# CDR3 mutations in a nanobody against an Hpt domain-containing protein

The target is an Hpt domain-containing protein from Eubacteriales, and the sequence used may be a single domain of it. Its site is mostly helical, mixing aromatic and aliphatic side chains with polar and charged ones.

Target sequence: MSENLKTELLSQGVDYATALERFMGKEELYKRFLVKFLADDNFNQLEANIGCRNIEEAFKCAHTIKGLCGNLGFDNLLEEDAQIVEILRSGSMDGVEELFETLSTKYHKLCETIKKYE

Starting nanobody (VHH): EVQLVESGGGLVQPGGSLRLSCAASGRTISIYTMAWYRQAPGKGRELVAGIERDGSTKYADSVKGRFTISRDNAKNTLYLQMNSLRPEDTAVYYCVASRLFAFGFFLNDDEAYAYWGQGTLVTVSS

Predicted starting complex, target first:
């Protein structure tokens, strides 16, 4: 795995060291899961379900994103996504759109970083 | 850290049933994604069934409708109920665990599982 990729992930608040322990210290396995994250459609589906106010489906998407972020050490994304999950779990949409806007900015920056070293 | 011991394998006739158990020790299974893998002689390892922390499950097409994976967190045990067994189900069956969330797309990636049992042999023969 490129040292430049590691450095950029750390600069965005990714907890690389803790995540790598879950991947048994195998950097190539971690990178393979970064690529799987790029192919995952839950972020797009979350955006769509927030837009049409489908709380139940939005919750499923946000909850899956939370798990993926947990695997990969994306603590930066979890700042917003975990809050979105709990609001949606309660059956509310209050404040979700504002949190999602911040999440979306972080998500796209992170994805661009991963793609750069793909 | 977690140790996994499979049991319940044996010889069974086609159409028969077996229930595999996987007793876990050292750590509670509630923090793991768990699965059953199998390996037939001369073949690679393949996913049989997996279960997430939230209870959601995935099955290989070849066993869907015949096998049921379940877990009992209180007993720290994973199960595989195998019905309508066929000769092609003959294999060593492994209980496996990972700290990663699967979400369906890594369950068939055996490198993602850090913890493996020793295996239990299932033979389906007339």
């Amino acid at each position: 795995m490129s040292e430049n990729l590691k450095t950029e992930l750390l600069s965005q608040g990714v907890d690389y060291a803790t995540a790598l322990e879950r991947f048994m210290g195998k950097e190539e396995l971690y990178k393979r899961f970064l690529v799987k994250f790029l192919a995952d459609d839950n972020f797009n589906q979350l955006e769509a379900n927030i837009g049409c106010r489908n709380i139940e489906e939005a919750f499923k998407c946000a909850h899956t994103i939370k798990g993926l972020c947990g695997n990969l050490g994306f603590d930066n994304l979890l700042e917003e996504d975990a809050q979105i999950v709990e609001i949606l779990r309660s059956g509310s949409m209050d404040g979700v759109e504002e949190l999602f806007e911040t999440l979306s900015t972080k998500y796209h920056k992170l994805c661009e970083t991963i793609k750069k070293y793909e | 850290e977690v140790q996994l011991v499979e049991s319940g394998g044996g010889l069974v006739q086609p159409g028969g049933s077996l229930r595999l158990s996987c007793a876990a020790s050292g750590r509670t299974i509630s923090i793991y994604t768990m699965a059953w893998y199998r390996q037939a002689p001369g073949k690679g390892r393949e996913l049989v069934a997996g279960i997430e922390r939230d209870g959601s499950t995935k099955y290989a097409d070849s066993v869907k409708g015949r096998f049921t994976i379940s877990r009992d967190n209180a007993k720290n045990t994973l199960y595989l109920q195998m019905n309508s067994l066929r000769p092609e189900d003959t294999a060593v069956y492994y209980c496996v665990a990972s700290r990663l969330f699967a979400f369906g797309f890594f369950l068939n990636d055996d490198e993602a599982y850090a913890y493996w049992g020793q295996g239990t042999l299932v033979t389906v023969s007339s």

Residues are numbered sequentially along each chain, and every mutation lies in the binder's CDR3. All structures and outcomes are computed predictions, so experiments might show something different.

## 1. L100F

Against the starting design, the L100F variant is predicted to bind about the same. Binder L100 lies against target R22, F23, F33 and N71, and the bulkier phenylalanine keeps all but F33. Binder F106 meanwhile gains target F23, L68 and N71. The rearrangement brings no net benefit, and the starting design remains the running best.

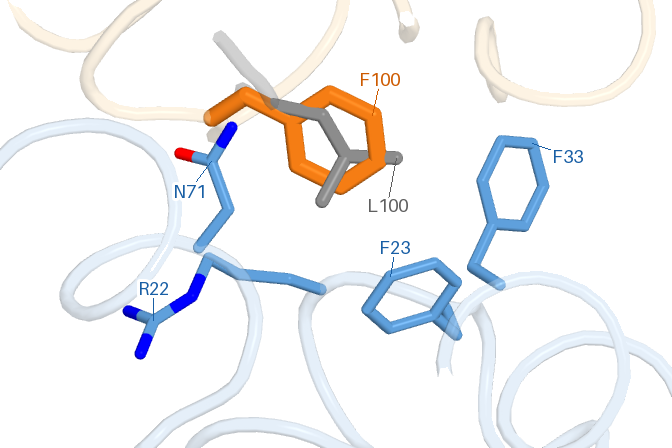
L100F with target R22, F23, F33 and N71, showing the old side chain in gray, the new one in orange and target residues in blue. These views use one predicted model apiece and draw its polar contacts as dashes; the text counts only contacts that most of the models share.

## 2. Y113E

In a word, the prediction for Y113E is worse, and by a wide margin. Binder Y113 only grazes target M24, yet the glutamate variant cannot be placed reliably on the target. So slight a contact does not explain the loss; the ring may support the loop's shape, or the added charge may be unfavorable. Y113 stays.

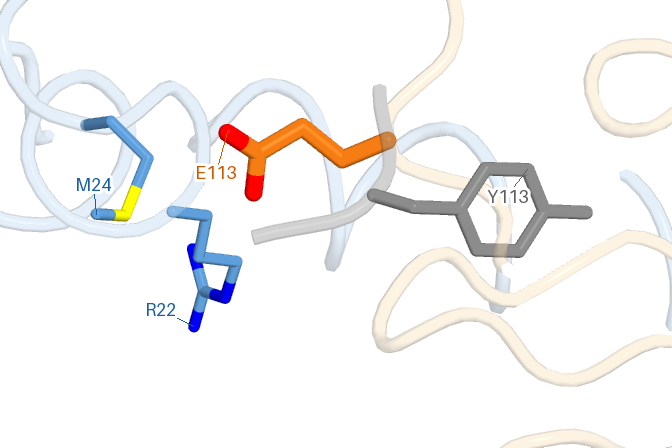
Y113E with target R22 and M24.

## 3. L100V

With L100V, the binder is predicted to hold the target more tightly. The shorter valine keeps target R22, F23 and N71 and gives up F33. Binder F106 gains target F23, L68 and N71, while binder D109 loses its salt bridge to target R32. The same F106 gains accompany the neutral L100F, so they cannot be the whole explanation; a compact, β-branched side chain may also suit the loop better. This design becomes the running best.

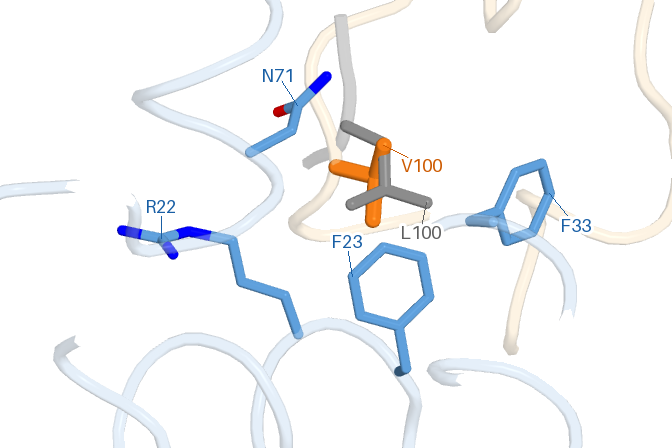
L100V with target R22, F23, F33 and N71.

## 4. F101P

Swapping in F101P is expected to leave a far weaker binder. The backbone of binder F101 hydrogen-bonds to target N71, and the proline variant has no dependable bound arrangement. Proline lacks an amide hydrogen and restricts the backbone, either of which could disrupt that bond, though losing the ring may also matter. The mutation is dropped.

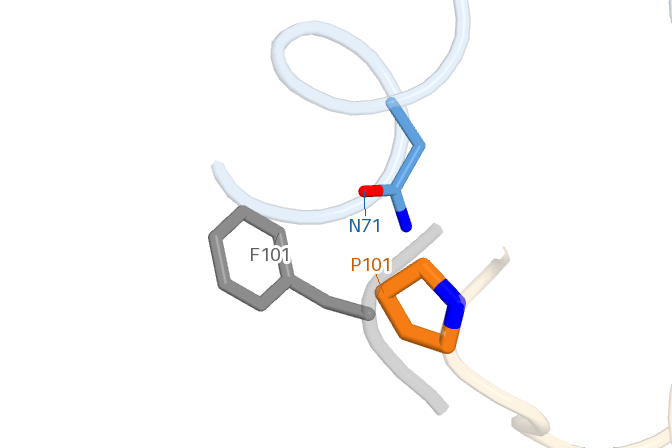
F101P with target N71.

## 5. F105Y

The modelled grip of the F105Y variant loosens sharply. Binder F105 nestles among target F33, K36, F37, D40 and L68, whereas the variant's placement is uncertain. Tyrosine adds only a hydroxyl, which suggests that this partly hydrophobic pocket lacks the room or a well-placed partner for it. F105 is retained.

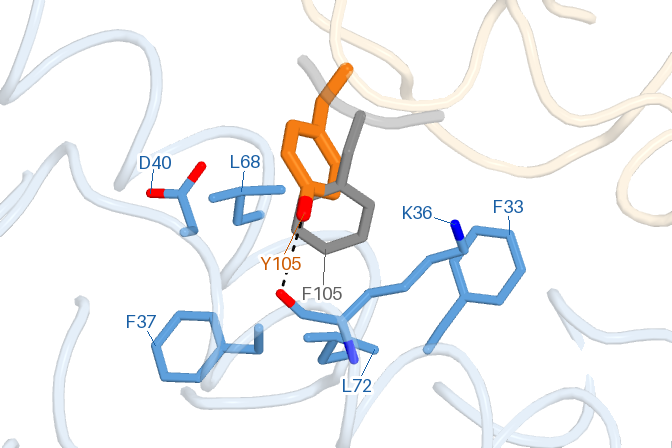
F105Y with target F33, K36, F37, D40, L68 and L72.

## 6. F103T

Compared with the running best, the F103T variant has about the same predicted affinity. Binder F103 rests against target H63 and G67. Threonine keeps only G67, and binder Y115 picks up target M24. The ring appears dispensable, or its loss is offset, but the mutation is not carried forward.

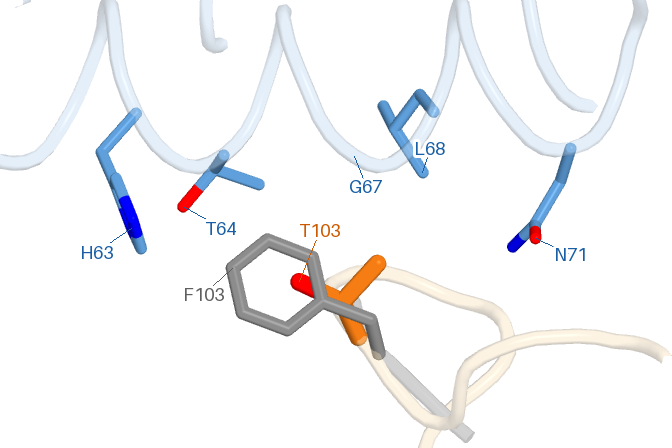
F103T with target H63, T64, G67, L68 and N71.

## 7. F106L

The computed verdict on F106L is, in short, much worse. Binder F106 spans target F23, F33, L68, N71 and L72, a largely hydrophobic patch. Leucine reaches only F33, and neighboring binder F105 loses target F37. Hydrophobic character alone seems insufficient without the ring's reach and flat shape, and the running best is unchanged.

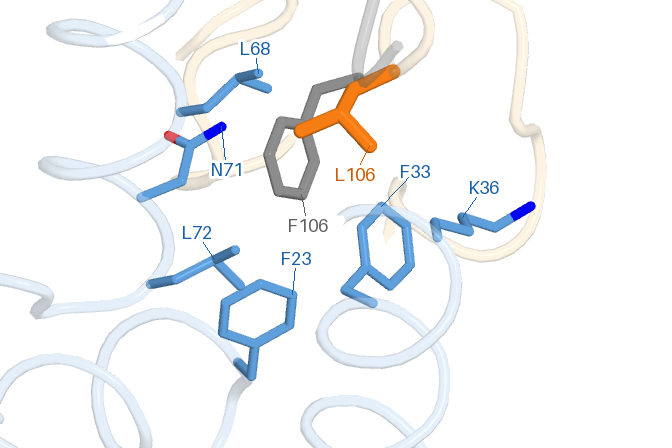
F106L with target F23, F33, K36, L68, N71 and L72.

## 8. V100S

With V100S, the binder is modelled as binding far less tightly. Binder V100 touches target R22, F23 and N71, but serine yields no trustworthy complex. Leucine, phenylalanine and valine all fare much better here, suggesting that the surface around target F23 needs nonpolar cover that a small hydroxyl side chain cannot give. Valine is kept.

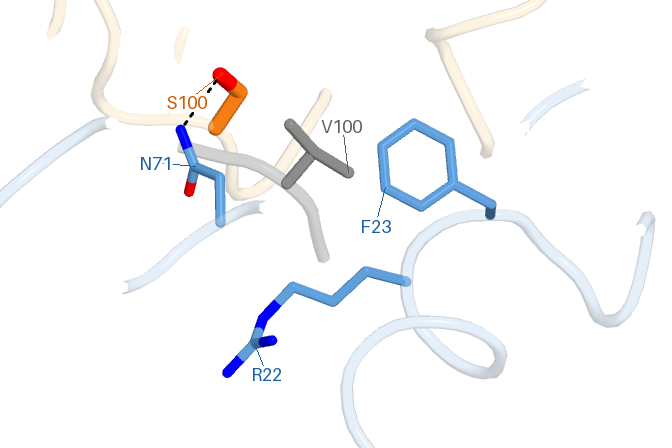
V100S with target R22, F23 and N71.

## 9. F106D

Introducing F106D gives a much weaker predicted binder. The mutation removes the ring that meets target F23, F33, L68, N71 and L72, and no clear binding mode emerges. Burying a short, charged side chain among mostly nonpolar residues probably carries a steep desolvation cost. The design is set aside.

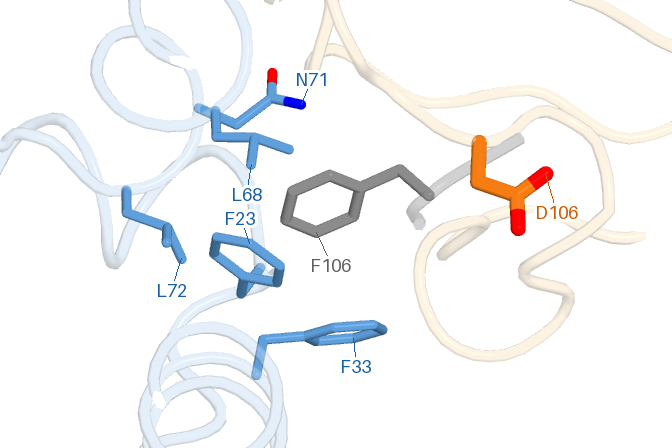
F106D, laid onto the earlier design's pose, with target F23, F33, L68, N71 and L72.

## 10. F106P

The predicted hold of the F106P variant slackens greatly. Its position on the target is unresolved, so new contacts cannot be assigned. Proline is probably too short to reach across target F23, F33 and L68 as phenylalanine does, and it may also distort the loop. F106 stays.

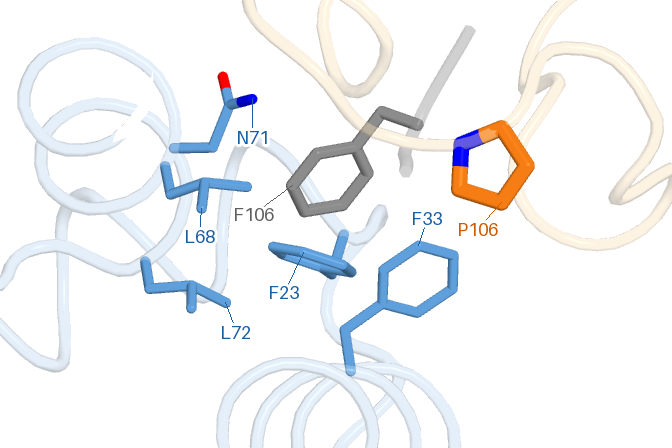
F106P with target F23, F33, L68, N71 and L72.

## 11. F105L

Set beside the running best, the F105L variant is computed to bind far more weakly. The ring of binder F105 meets target aromatics F33 and F37, and the leucine variant has no reliable fit. Together with F105Y, this suggests a pocket matched to an unsubstituted phenyl ring. The mutation is discarded.

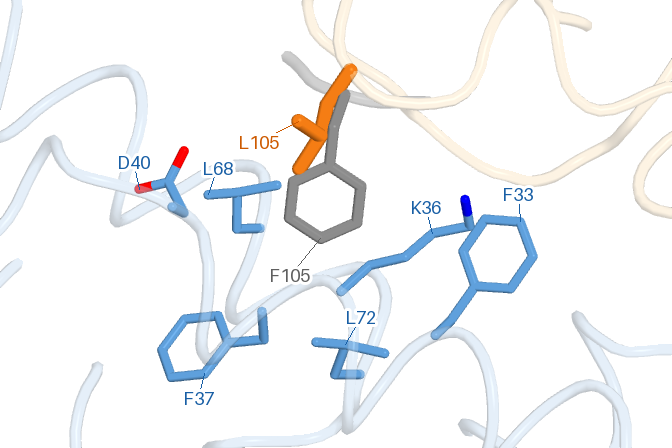
F105L with target F33, K36, F37, D40, L68 and L72.

## 12. F106W

Summed up briefly, F106W is predicted to be far worse. Tryptophan preserves aromatic character, yet the bound structure becomes uncertain. Its larger indole may not fit between target F23, F33, L68, N71 and L72. Since smaller replacements also fare badly, the size tolerance appears narrow. The running best stands.

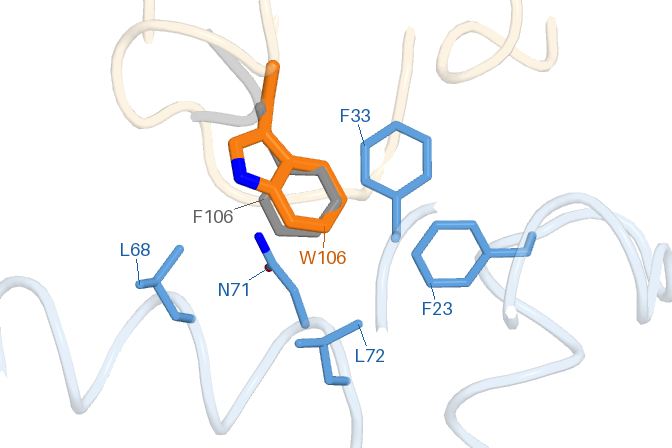
F106W with target F23, F33, L68, N71 and L72.

## 13. A112T

With A112T, the binder is expected to bind more tightly. Alanine and threonine alike only brush target F33, but neighboring binder E111 now settles against that ring. The benefit may therefore be indirect, with the β-branched threonine adjusting this stretch of the loop. A112T joins L100V in the running best.

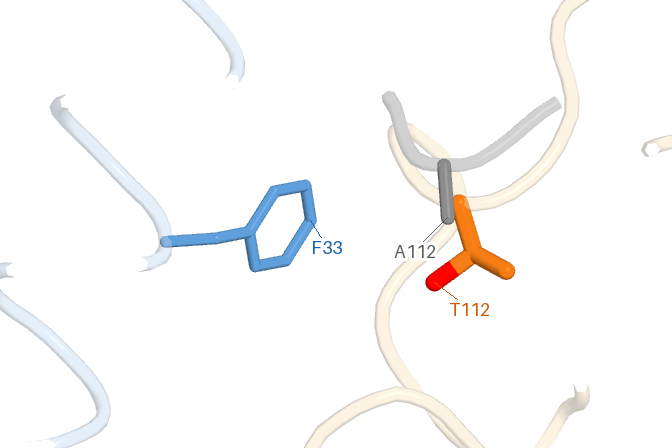
A112T with target F33.

## 14. F106Y

Substituting F106Y leaves a far weaker binder in the prediction. Tyrosine keeps target F33, L68 and N71 but loses F23 and L72. Binder F105 also loses target F37 and D40, and binder E111 loses target L29, although binder T112 now presses against target F33. The hydroxyl probably fits poorly in the nonpolar patch and displaces the surrounding loop. The mutation is not kept.

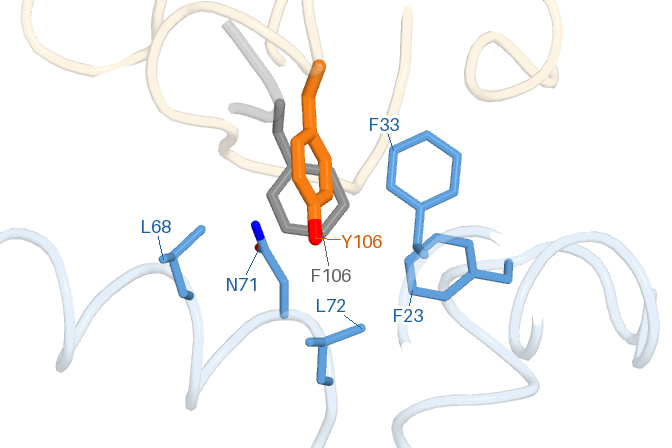
F106Y with target F23, F33, L68, N71 and L72.

## 15. R99S

The computed grip of the R99S variant weakens greatly. Binder R99 lies along target R22, and the serine variant cannot be positioned with confidence. Despite their like charges, arginines can stack and make contact through their long side chains. Serine may lose this contact or some support for the loop, and R99 is retained.

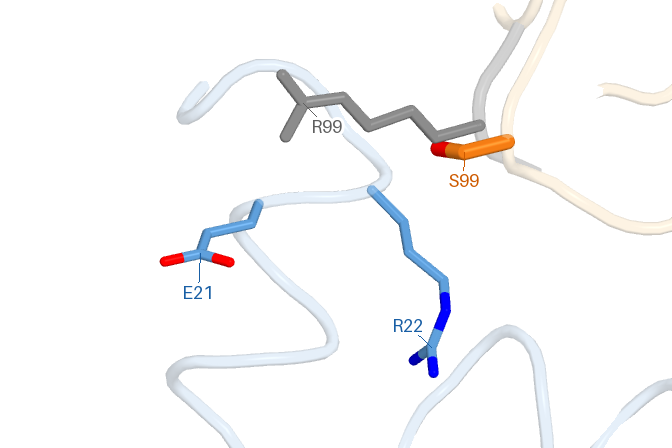
R99S with target E21 and R22.

## Overall best design

The best design is L100V/A112T, which is predicted to bind far better than the starting nanobody. Its interface is modelled with moderate confidence.

Final sequence: EVQLVESGGGLVQPGGSLRLSCAASGRTISIYTMAWYRQAPGKGRELVAGIERDGSTKYADSVKGRFTISRDNAKNTLYLQMNSLRPEDTAVYYCVASRVFAFGFFLNDDETYAYWGQGTLVTVSS

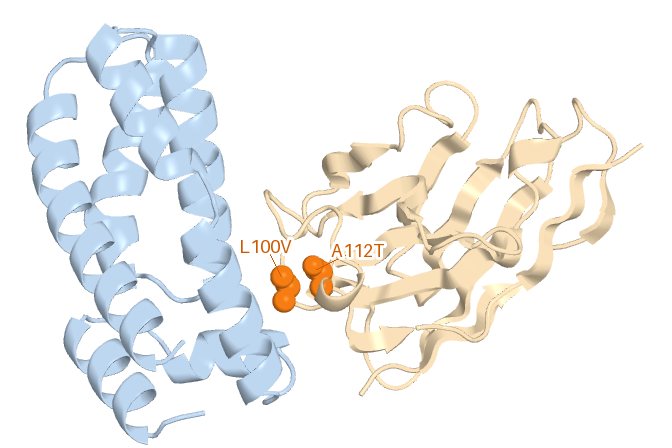
The final complex, with the target in pale blue, the binder in pale orange and the L100V/A112T side chains as orange spheres.

## What the target wants from a binder

The predictions favor a CDR3 that presents phenylalanines at positions 105 and 106 to the hydrophobic surface formed by target F23, F33, F37, L68 and L72. Beside them, they favor a nonpolar residue at binder position 100, with valine the best of those tried, along with R99 against target R22 and a backbone at position 101 that can hydrogen-bond to target N71.

Farther along the loop, threonine is preferred to alanine at binder position 112. In the final model, binder D109 and E111 form salt bridges with target K36 and R32, respectively, and binder A114 and Y115 cover target M24, although none of these is tested by mutation. Binder position 103 accepts either phenylalanine or threonine.

The changes to avoid in the binder, on these predictions, are smaller, larger or more polar replacements for F105 and F106, serine at 99 or 100, proline at 101 and glutamate at 113.